Scientist: What does the binder, a nanobody, cover on this acylphosphatase from Pseudomonadota?

Colleague: Mostly helix, plus a short loop. Alanines, a leucine and tryptophans make a greasy patch, and around it lie a glutamine, a serine, a lysine and several acids. Both the structures and the binding effects we discuss are computed, not measured in a laboratory.

Scientist: Here are the two sequences, each numbered along its own chain.

Target: MTTHTDTCRRFIVTGRVQGVWYRASTQDQAQSLGLRGQVRNCPDGRVEVIACGAPEALKALEAWLWDGPAEARVRSVDSSPADDPSHPDFVIA

Starting binder: QVQLVESGGGLVQAGGSLRLSCAASGSIISIYLTGWYRQAPGKQRELVAAITRRGRIVYADSVKGRFTLSRDNAKNTVYLQMNSLKPEDTAVYYCNVGGDRGYWGQGTQVTVSS

The predicted pose of the binder on its target:
């Protein structure tokens, strides 16, 4: 049990980020950080990540999202508050 | 599998400095976040600092401005320079690849006396 509730953040990732294993790599990284939530491809070519957990882990995930997997070319990562999607783990949506 | 070996911990007075080193046995530091976590008695393990594949660094708010993470890819080693140490920095410091559920070293004790 933590001493405070989980925080949830939405990250919107732009660039060459679909078709480059971005979702699978994000899931792997988020699980390694102990975060729960989801990642999905948006119809407009962006990737949306909703992650919940410790604030420091969320900062680490955001930093990783700017890199992405080797084939990705990230142009921007925009962070905003998010409602908890209530997943017990980190899923690809 | 990856082995991580920490060194550089010890006892130091408040205001002092220590430099931690973590050597990885394989060329894996460029795939996942690599860095340091710490755990004080009775507390949950927390992120201290991590560096991404392309060199982006994140710090916990409690250590910003005092700790500096660096990496030597040729030696598969990351370093944590800890300055202006405080008693609340006392913890076992763990080298890590991939976050909480990734690969961990055995830990090195850092004790800061007041």
């Amino acid at each position: 049990m933590t001493t405070h509730t989980d925080t949830c953040r939405r990250f919107i990732v732009t660039g060459r980020v679909q078709g480059v294993w971005y979702r699978a790599s994000t899931q792997d990284q988020a699980q390694s950080l102990g975060l729960r939530g989801q990642v999905r491809n948006c119809p407009d070519g962006r990737v949306e990540v909703i992650a919940c957990g410790a604030p420091e882990a969320l900062k680490a995930l955001e930093a990783w999202l700017w890199d992405g997997p080797a084939e990705a070319r990230v142009r921007s990562v925009d962070s905003s508050p998010a409602d908890d999607p209530s997943h017990p783990d980190f899923v690809i949506a | 599998q990856v082995q991580l070996v920490e060194s550089g911990g010890g006892l130091v007075q408040a205001g002092g400095s220590l430099r931690l080193s973590c050597a990885a046995s394989g060329s894996i530091i460029s795939i996942y976040l690599t860095g340091w976590y710490r755990q004080a008695p009775g507390k949950q393990r927390e992120l201290v600092a991590a560096i991404t594949r392309r060199g982006r660094i994140v710090y916990a708010d409690s250590v910003k401005g005092r700790f500096t993470l660096s990496r030597d890819n040729a030696k598969n080693t990351v370093y944590l320079q800890m300055n202006s140490l405080k008693p609340e920095d006392t913890a076992v410091y763990y080298c890590n690849v991939g976050g909480d559920r990734g690969y961990w070293g055995q830990g090195t004790q850092v004790t800061v006396s007041s």

Trial 1 makes I31W/L33S/D100V, two edits in CDR1 and one in CDR3. What happens?

Colleague: Predicted affinity falls far, and the starting design stays. The binder's L33 had packed against the target's Q29, L33 and A60, while D100 paired backbone to backbone with the target's S32. I31 had no steady contact. The model can't place the new side chains reliably. Small, polar S33 probably suits the greasy patch less well, but the three edits can't be separated.

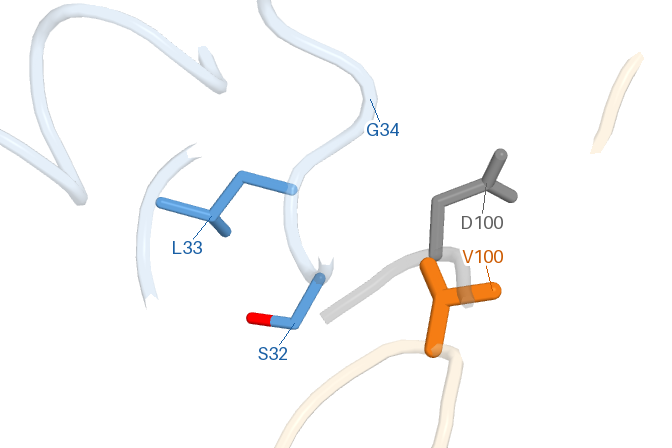
Close-up of D100V, with the old side chain gray, the new one orange, and the target's S32, L33 and G34 blue. Only one of the repeated predictions is pictured each time, with dashes for its possible hydrogen bonds; the text counts only contacts that most of the models share.

Scientist: Trial 2 returns to the start and makes G98T, in CDR3.

Colleague: Predicted affinity hardly moves, so the edit isn't carried forward. G98 offered only a backbone H-bond to the target's S32. T98 H-bonds to Q29 and packs against S32, and neighbouring G99 now makes a backbone H-bond to S32. However, the binder's D100 ends up near the target's D28. Repulsion between those two acids may cancel the gain.

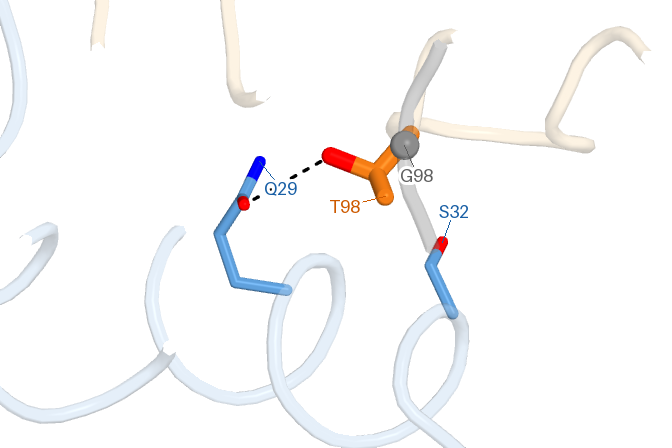
Close-up of G98T beside the target's Q29 and S32.

Scientist: And L33F alone, in trial 3?

Colleague: Predicted affinity falls, and the start remains the best design so far. The ring still touches the target's Q29 and gains W64, but contact with the target's L33 and A60 goes. Perhaps the larger side chain doesn't settle well into the patch in this setting.

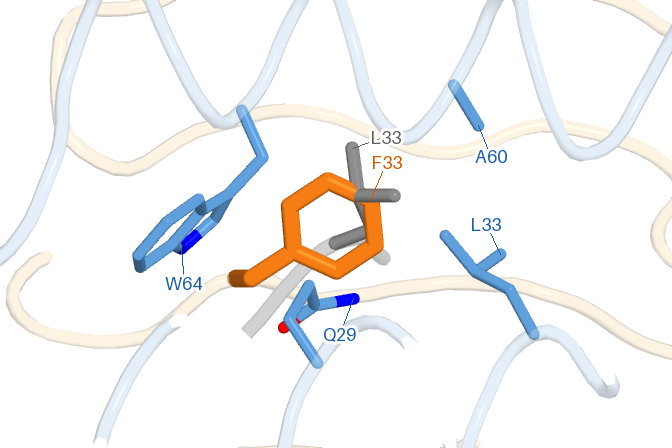
Close-up of L33F, with the target's Q29, L33, A60 and W64.

Scientist: Trial 4 combines L33F/R54L/D100H, touching all three CDRs.

Colleague: Predicted affinity rises far, and all three edits are carried forward. F33 now reaches the target's A60 as well as Q29 and W64. L54 keeps the backbone H-bond and packing at D67 that R54 had, without R54's positive charge near the target's R73. H100 swaps D100's backbone pairing with S32 for one with D28, and packs over D28, Q31 and S32. The binder's Y37 also gains an H-bond to the backbone of S32. Removing an acid from beside D28 plausibly helps, but no single edit earns the credit.

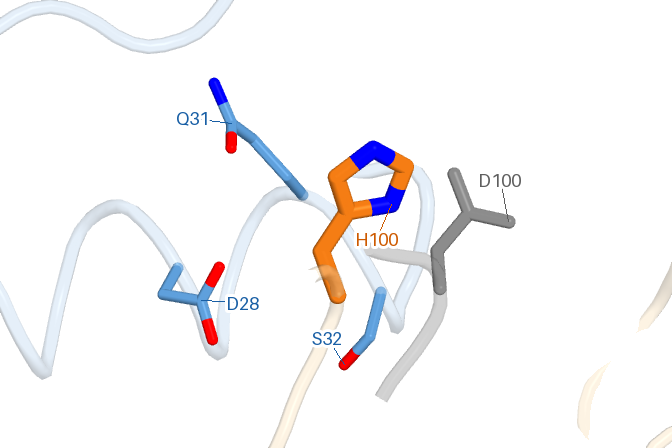
Close-up of D100H by the target's D28, Q31 and S32, with the old binder laid onto the new pose.

Scientist: Trial 5 makes F33L/H100E on that design.

Colleague: Predicted affinity falls, so F33 and H100 stay. L33 touches only the target's Q29, giving up A60 and W64. E100 still packs on Q31 and S32 but loses D28, and Y37 loses its contacts with S32 and the target's L33. A negative E100 is likely unwelcome near D28, though the leucine may share the blame.

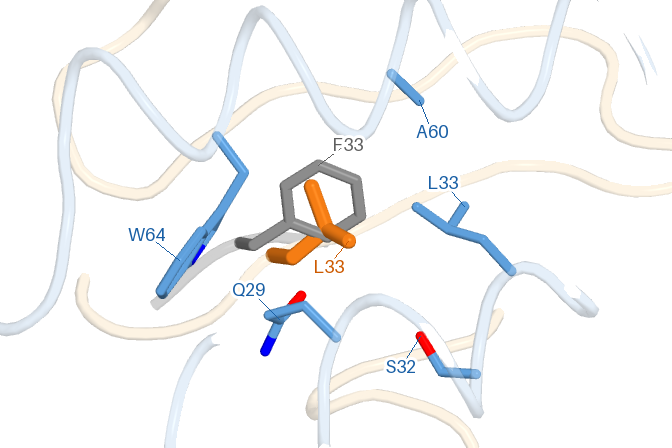
Close-up of F33L, with the target's Q29, S32, L33, A60 and W64.

Scientist: Trial 6 is T52H/R101F, one edit in CDR2 and one in CDR3.

Colleague: A far lower predicted affinity, and neither edit is kept. T52 had packed on the target's A63 and H-bonded to D67, while R101 packed on D28 and made a backbone H-bond to it. The model gives no dependable position for either replacement. Losing R101's positive charge beside an acid may hurt, but the pair can't be untangled.

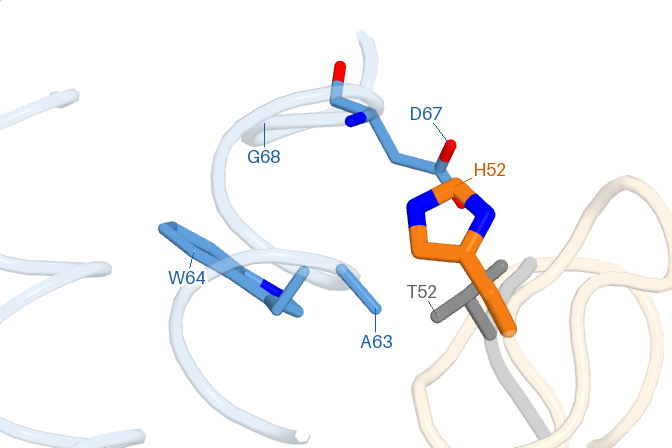
Close-up of T52H near the target's A63, W64, D67 and G68, with the variant laid onto the earlier design's pose.

Scientist: Then F33L/V58F/R101Y in trial 7?

Colleague: Again predicted affinity falls far, and the best design so far is unchanged. F33 had covered the target's Q29, A60 and W64; V58, in CDR2, had packed on K59 and A60; R101 had held D28. None of the new side chains is placed with confidence. Tyrosine, like phenylalanine before it, lacks arginine's charge, one possible reason among three edits.

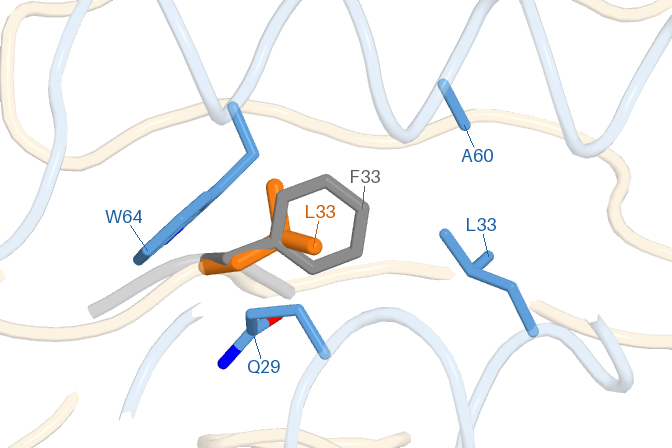
Close-up of F33L, with the target's Q29, L33, A60 and W64.

Scientist: Trial 8 makes V58T alone.

Colleague: Predicted affinity falls, and V58 stays. T58 still packs on the target's A60 but lets go of K59. Further off, Y37 loses its packing on S32, and H100 its backbone H-bond to D28. The binder's K64 also moves away from K59, which ought to ease repulsion, so the lost contacts probably weigh more.

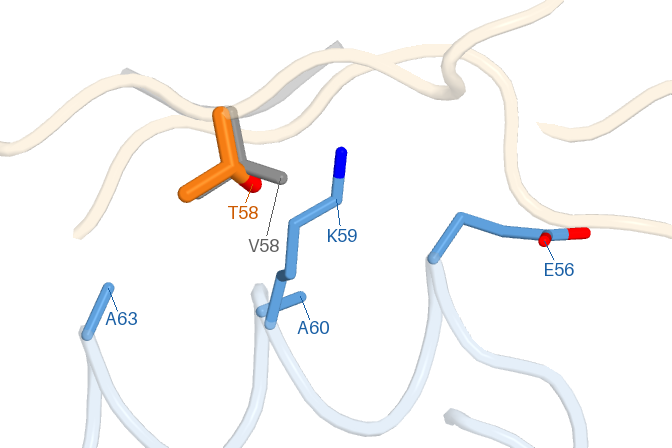
Close-up of V58T beside the target's E56, K59, A60 and A63.

Scientist: What about L54I/N96D in trial 9?

Colleague: Predicted affinity falls far; neither edit is carried forward. L54 had packed on the target's D67 and made a backbone H-bond to it, while N96, in CDR3, only grazed S32. With no trustworthy pose for the variant, the contacts don't explain so large a drop. Leucine and isoleucine are alike in size and greasiness, so D96's new negative charge is a suspect, no more.

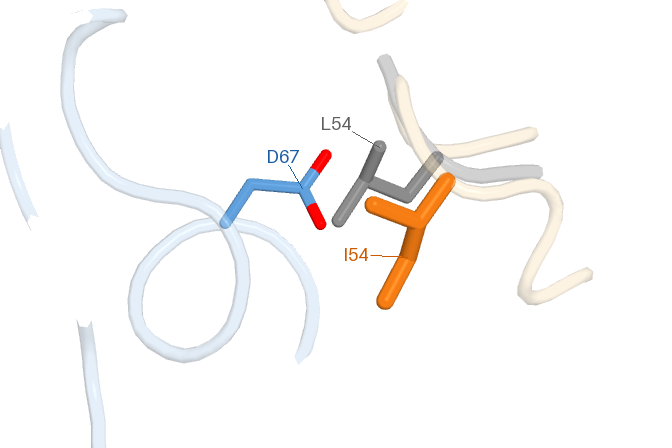
Close-up of L54I at the target's D67.

Scientist: Trial 10 is T52N/R53T/N96D.

Colleague: The predicted affinity is far lower, and the best design so far stands. T52 had its H-bond to the target's D67. R53 packed on D67, made a backbone H-bond to it, and used its side chain to H-bond to the backbone of D67 and G68. The model can't settle the replacements. T53 is shorter and uncharged, so it probably serves this acidic corner less well, but three edits changed together.

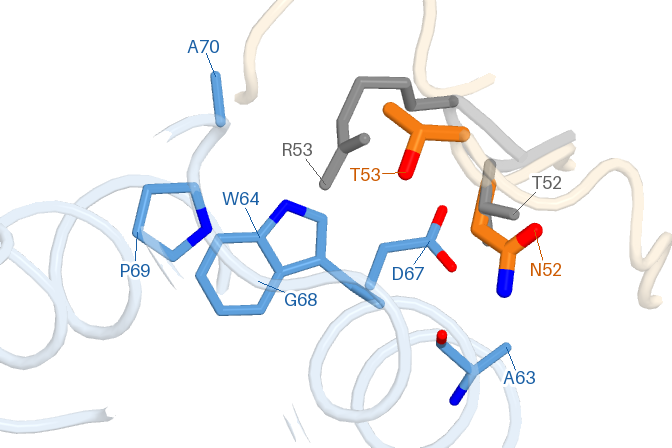
Close-up of T52N and R53T by the target's A63, W64, D67, G68, P69 and A70, with the variant laid onto the earlier design's pose.

Scientist: Trial 11 brings G98T/H100F, both in CDR3.

Colleague: Predicted affinity rises, and both edits are carried forward. G98 had scarcely met the target's D28; T98 H-bonds to Q29 and S32 and packs on both. F100, by contrast, has no steady contact, whereas H100 had held D28, Q31 and S32. Y37 also loses its contacts with S32 and the target's L33. T98's polar contacts may compensate, but G98T alone was neutral on the start, so the pair shares the credit.

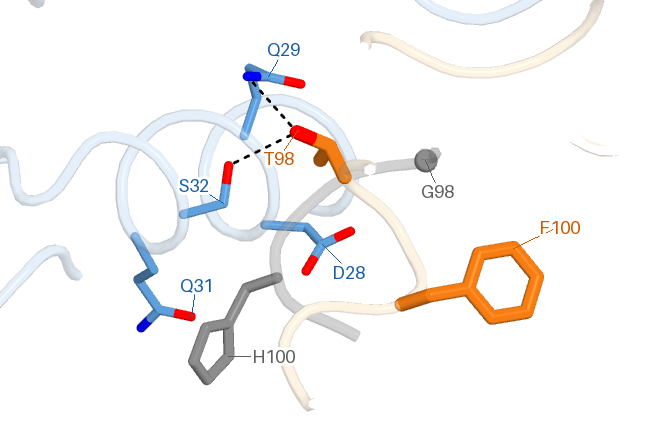
Close-up of G98T and H100F, with the target's D28, Q29, Q31 and S32.

Scientist: Trial 12 tests R56G, in CDR2.

Colleague: Predicted affinity falls far, and R56 stays. It had packed on the target's A63 and W66 and formed a salt bridge with D67. Glycine has no side chain to do any of that. The new pose is unreliable, but losing the charge pairing and the packing is a likely cause, and here only one edit is involved.

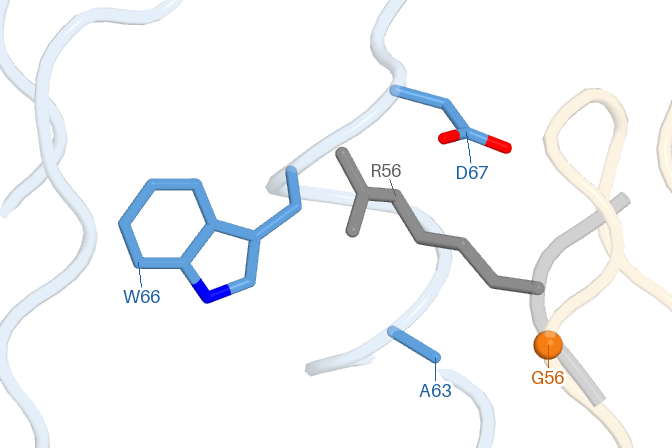
Close-up of R56G, with the target's A63, W66 and D67.

Scientist: Trial 13 makes F33L/R53K/Y59W.

Colleague: Predicted affinity falls far, and nothing is carried forward. F33 had covered the target's Q29, L33, A60 and W64. R53 had packed on A70, with H-bonds from its backbone to D67 and from its side chain to the backbone of G68. Y59 had only brushed K59. Lysine keeps the positive charge, so charge alone can't account for the drop, and without a confident pose the contacts don't say what does.

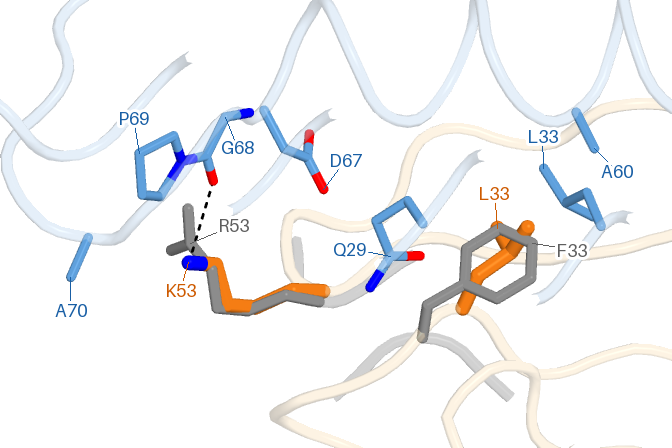
Close-up of F33L and R53K near the target's Q29, L33, A60, D67, G68, P69 and A70.

Scientist: Trial 14 puts V58T on the current best.

Colleague: This time predicted affinity rises, and T58 is carried forward. It keeps packing on the target's K59 and gives up A60, the reverse of trial 8. K64 again moves away from K59. Polar threonine may sit more comfortably beside the lysine now that positions 98 and 100 have changed, so its value seems to depend on its surroundings.

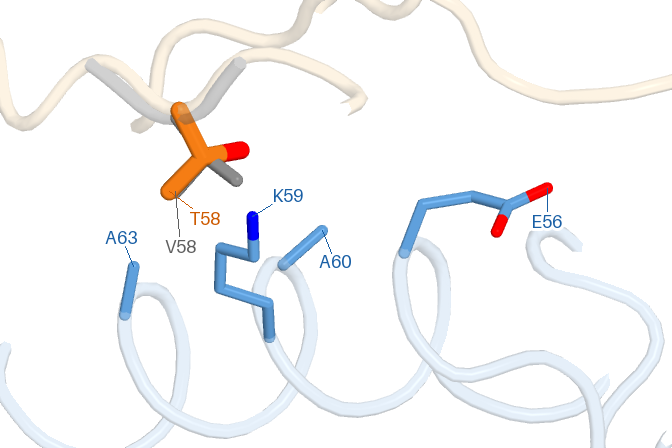
Close-up of V58T, with the target's E56, K59, A60 and A63.

Scientist: And F33Q/N96H, trial 15?

Colleague: Predicted affinity falls far, so F33 and N96 remain. Q33 H-bonds to the target's Q29 and still packs on W64, but loses L33 and A60. H96 exchanges an H-bond to S32 for one to D28. The whole pose shifts: Y37 regains S32, while L47 leaves E56, T52 leaves A63, and R53 loses its backbone H-bond to D67. A polar Q33 probably suits the greasy patch poorly, though H96 may contribute.

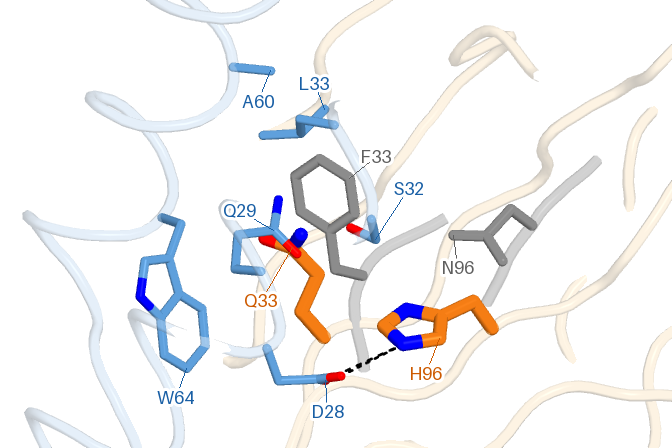
Close-up of F33Q and N96H, with the target's D28, Q29, S32, L33, A60 and W64.

Scientist: Trial 16 is T52S/R53M/G99Y.

Colleague: Predicted affinity drops far, and all three edits are left behind. T52 had packed on the target's A63 and W64 and H-bonded to D67; R53 had gripped D67, G68 and A70; G99 had just grazed D28. The variant's pose can't be trusted. Methionine can't replace arginine's charge or H-bonds, which may matter, but the edits aren't separable.

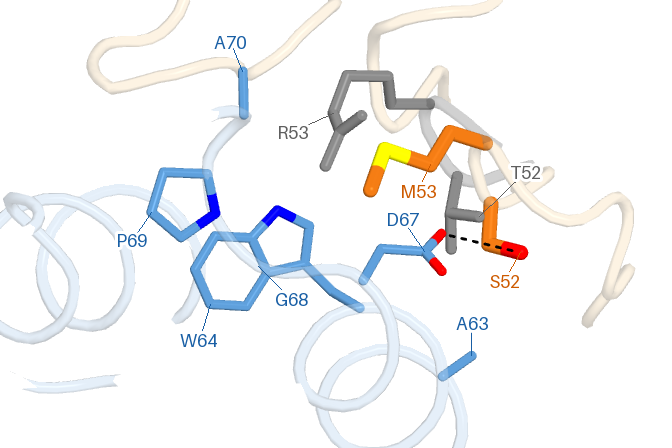
Close-up of T52S and R53M by the target's A63, W64, D67, G68, P69 and A70.

Scientist: Trial 17 makes T52Y by itself.

Colleague: Predicted affinity falls far, and T52 stays. Y52 still packs on the target's A63 and W64 and H-bonds to the backbone of A60, but the H-bond to D67 is gone. The pose shifts, and F33 loses the target's L33 and A60. Tyrosine's bulk is the likely culprit.

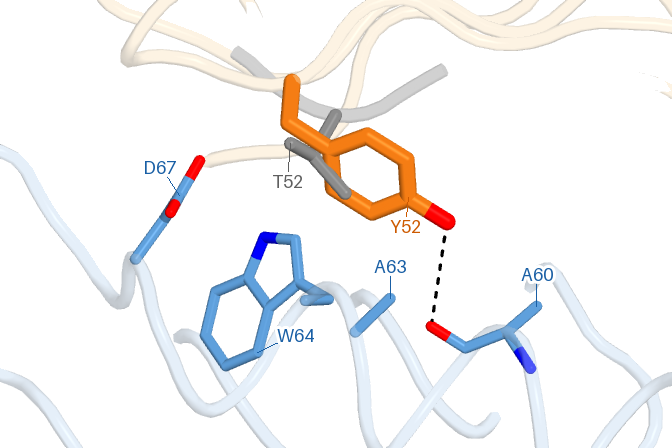
Close-up of T52Y, with the target's A60, A63, W64 and D67.

Scientist: So which design is the overall best?

Colleague: The one from trial 14, which carries L33F/R54L/V58T/G98T/D100F relative to the start. Its predicted affinity is far above the starting design's.

Final binder: QVQLVESGGGLVQAGGSLRLSCAASGSIISIYFTGWYRQAPGKQRELVAAITRLGRITYADSVKGRFTLSRDNAKNTVYLQMNSLKPEDTAVYYCNVTGFRGYWGQGTQVTVSS

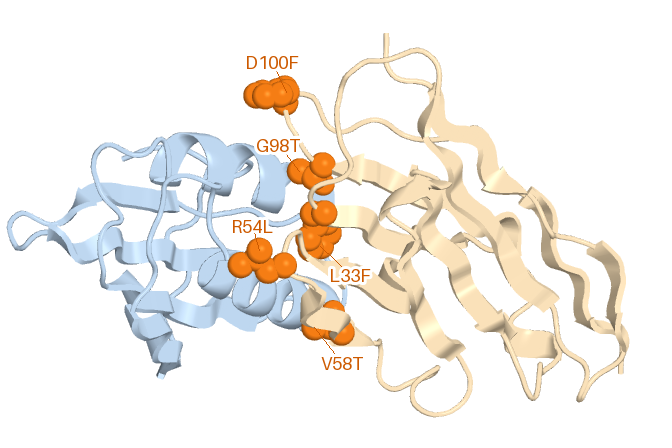
The whole final complex, target pale blue and binder pale orange, with the side chains that differ from the start as orange spheres.

Scientist: What does this target want from a binder, then?

Colleague: The predictions favor an aromatic F33 over the greasy patch of Q29, L33, A60 and W64, provided its surroundings suit it: alone on the start, it lowered predicted affinity. At the acidic corner, they favor R56 for D67, and a compact T52 that packs on A63 and W64 and H-bonds to D67. Those two have the clearest support, since R56G and T52Y each failed alone.

R53 also looks worth keeping for D67, G68 and A70, though its replacements were never tried singly. The same doubt covers N96 at S32, and L54 at D67. T98 suits Q29 and S32, and T58 suits K59, but both depend on context. F100 is tolerated beside T98 without a steady contact of its own.

As for what to avoid, the predictions disfavor bulk at 52 and loss of the arginine at 56. They also argue, less firmly, against adding acids at 96 or 100, near the target's own D28.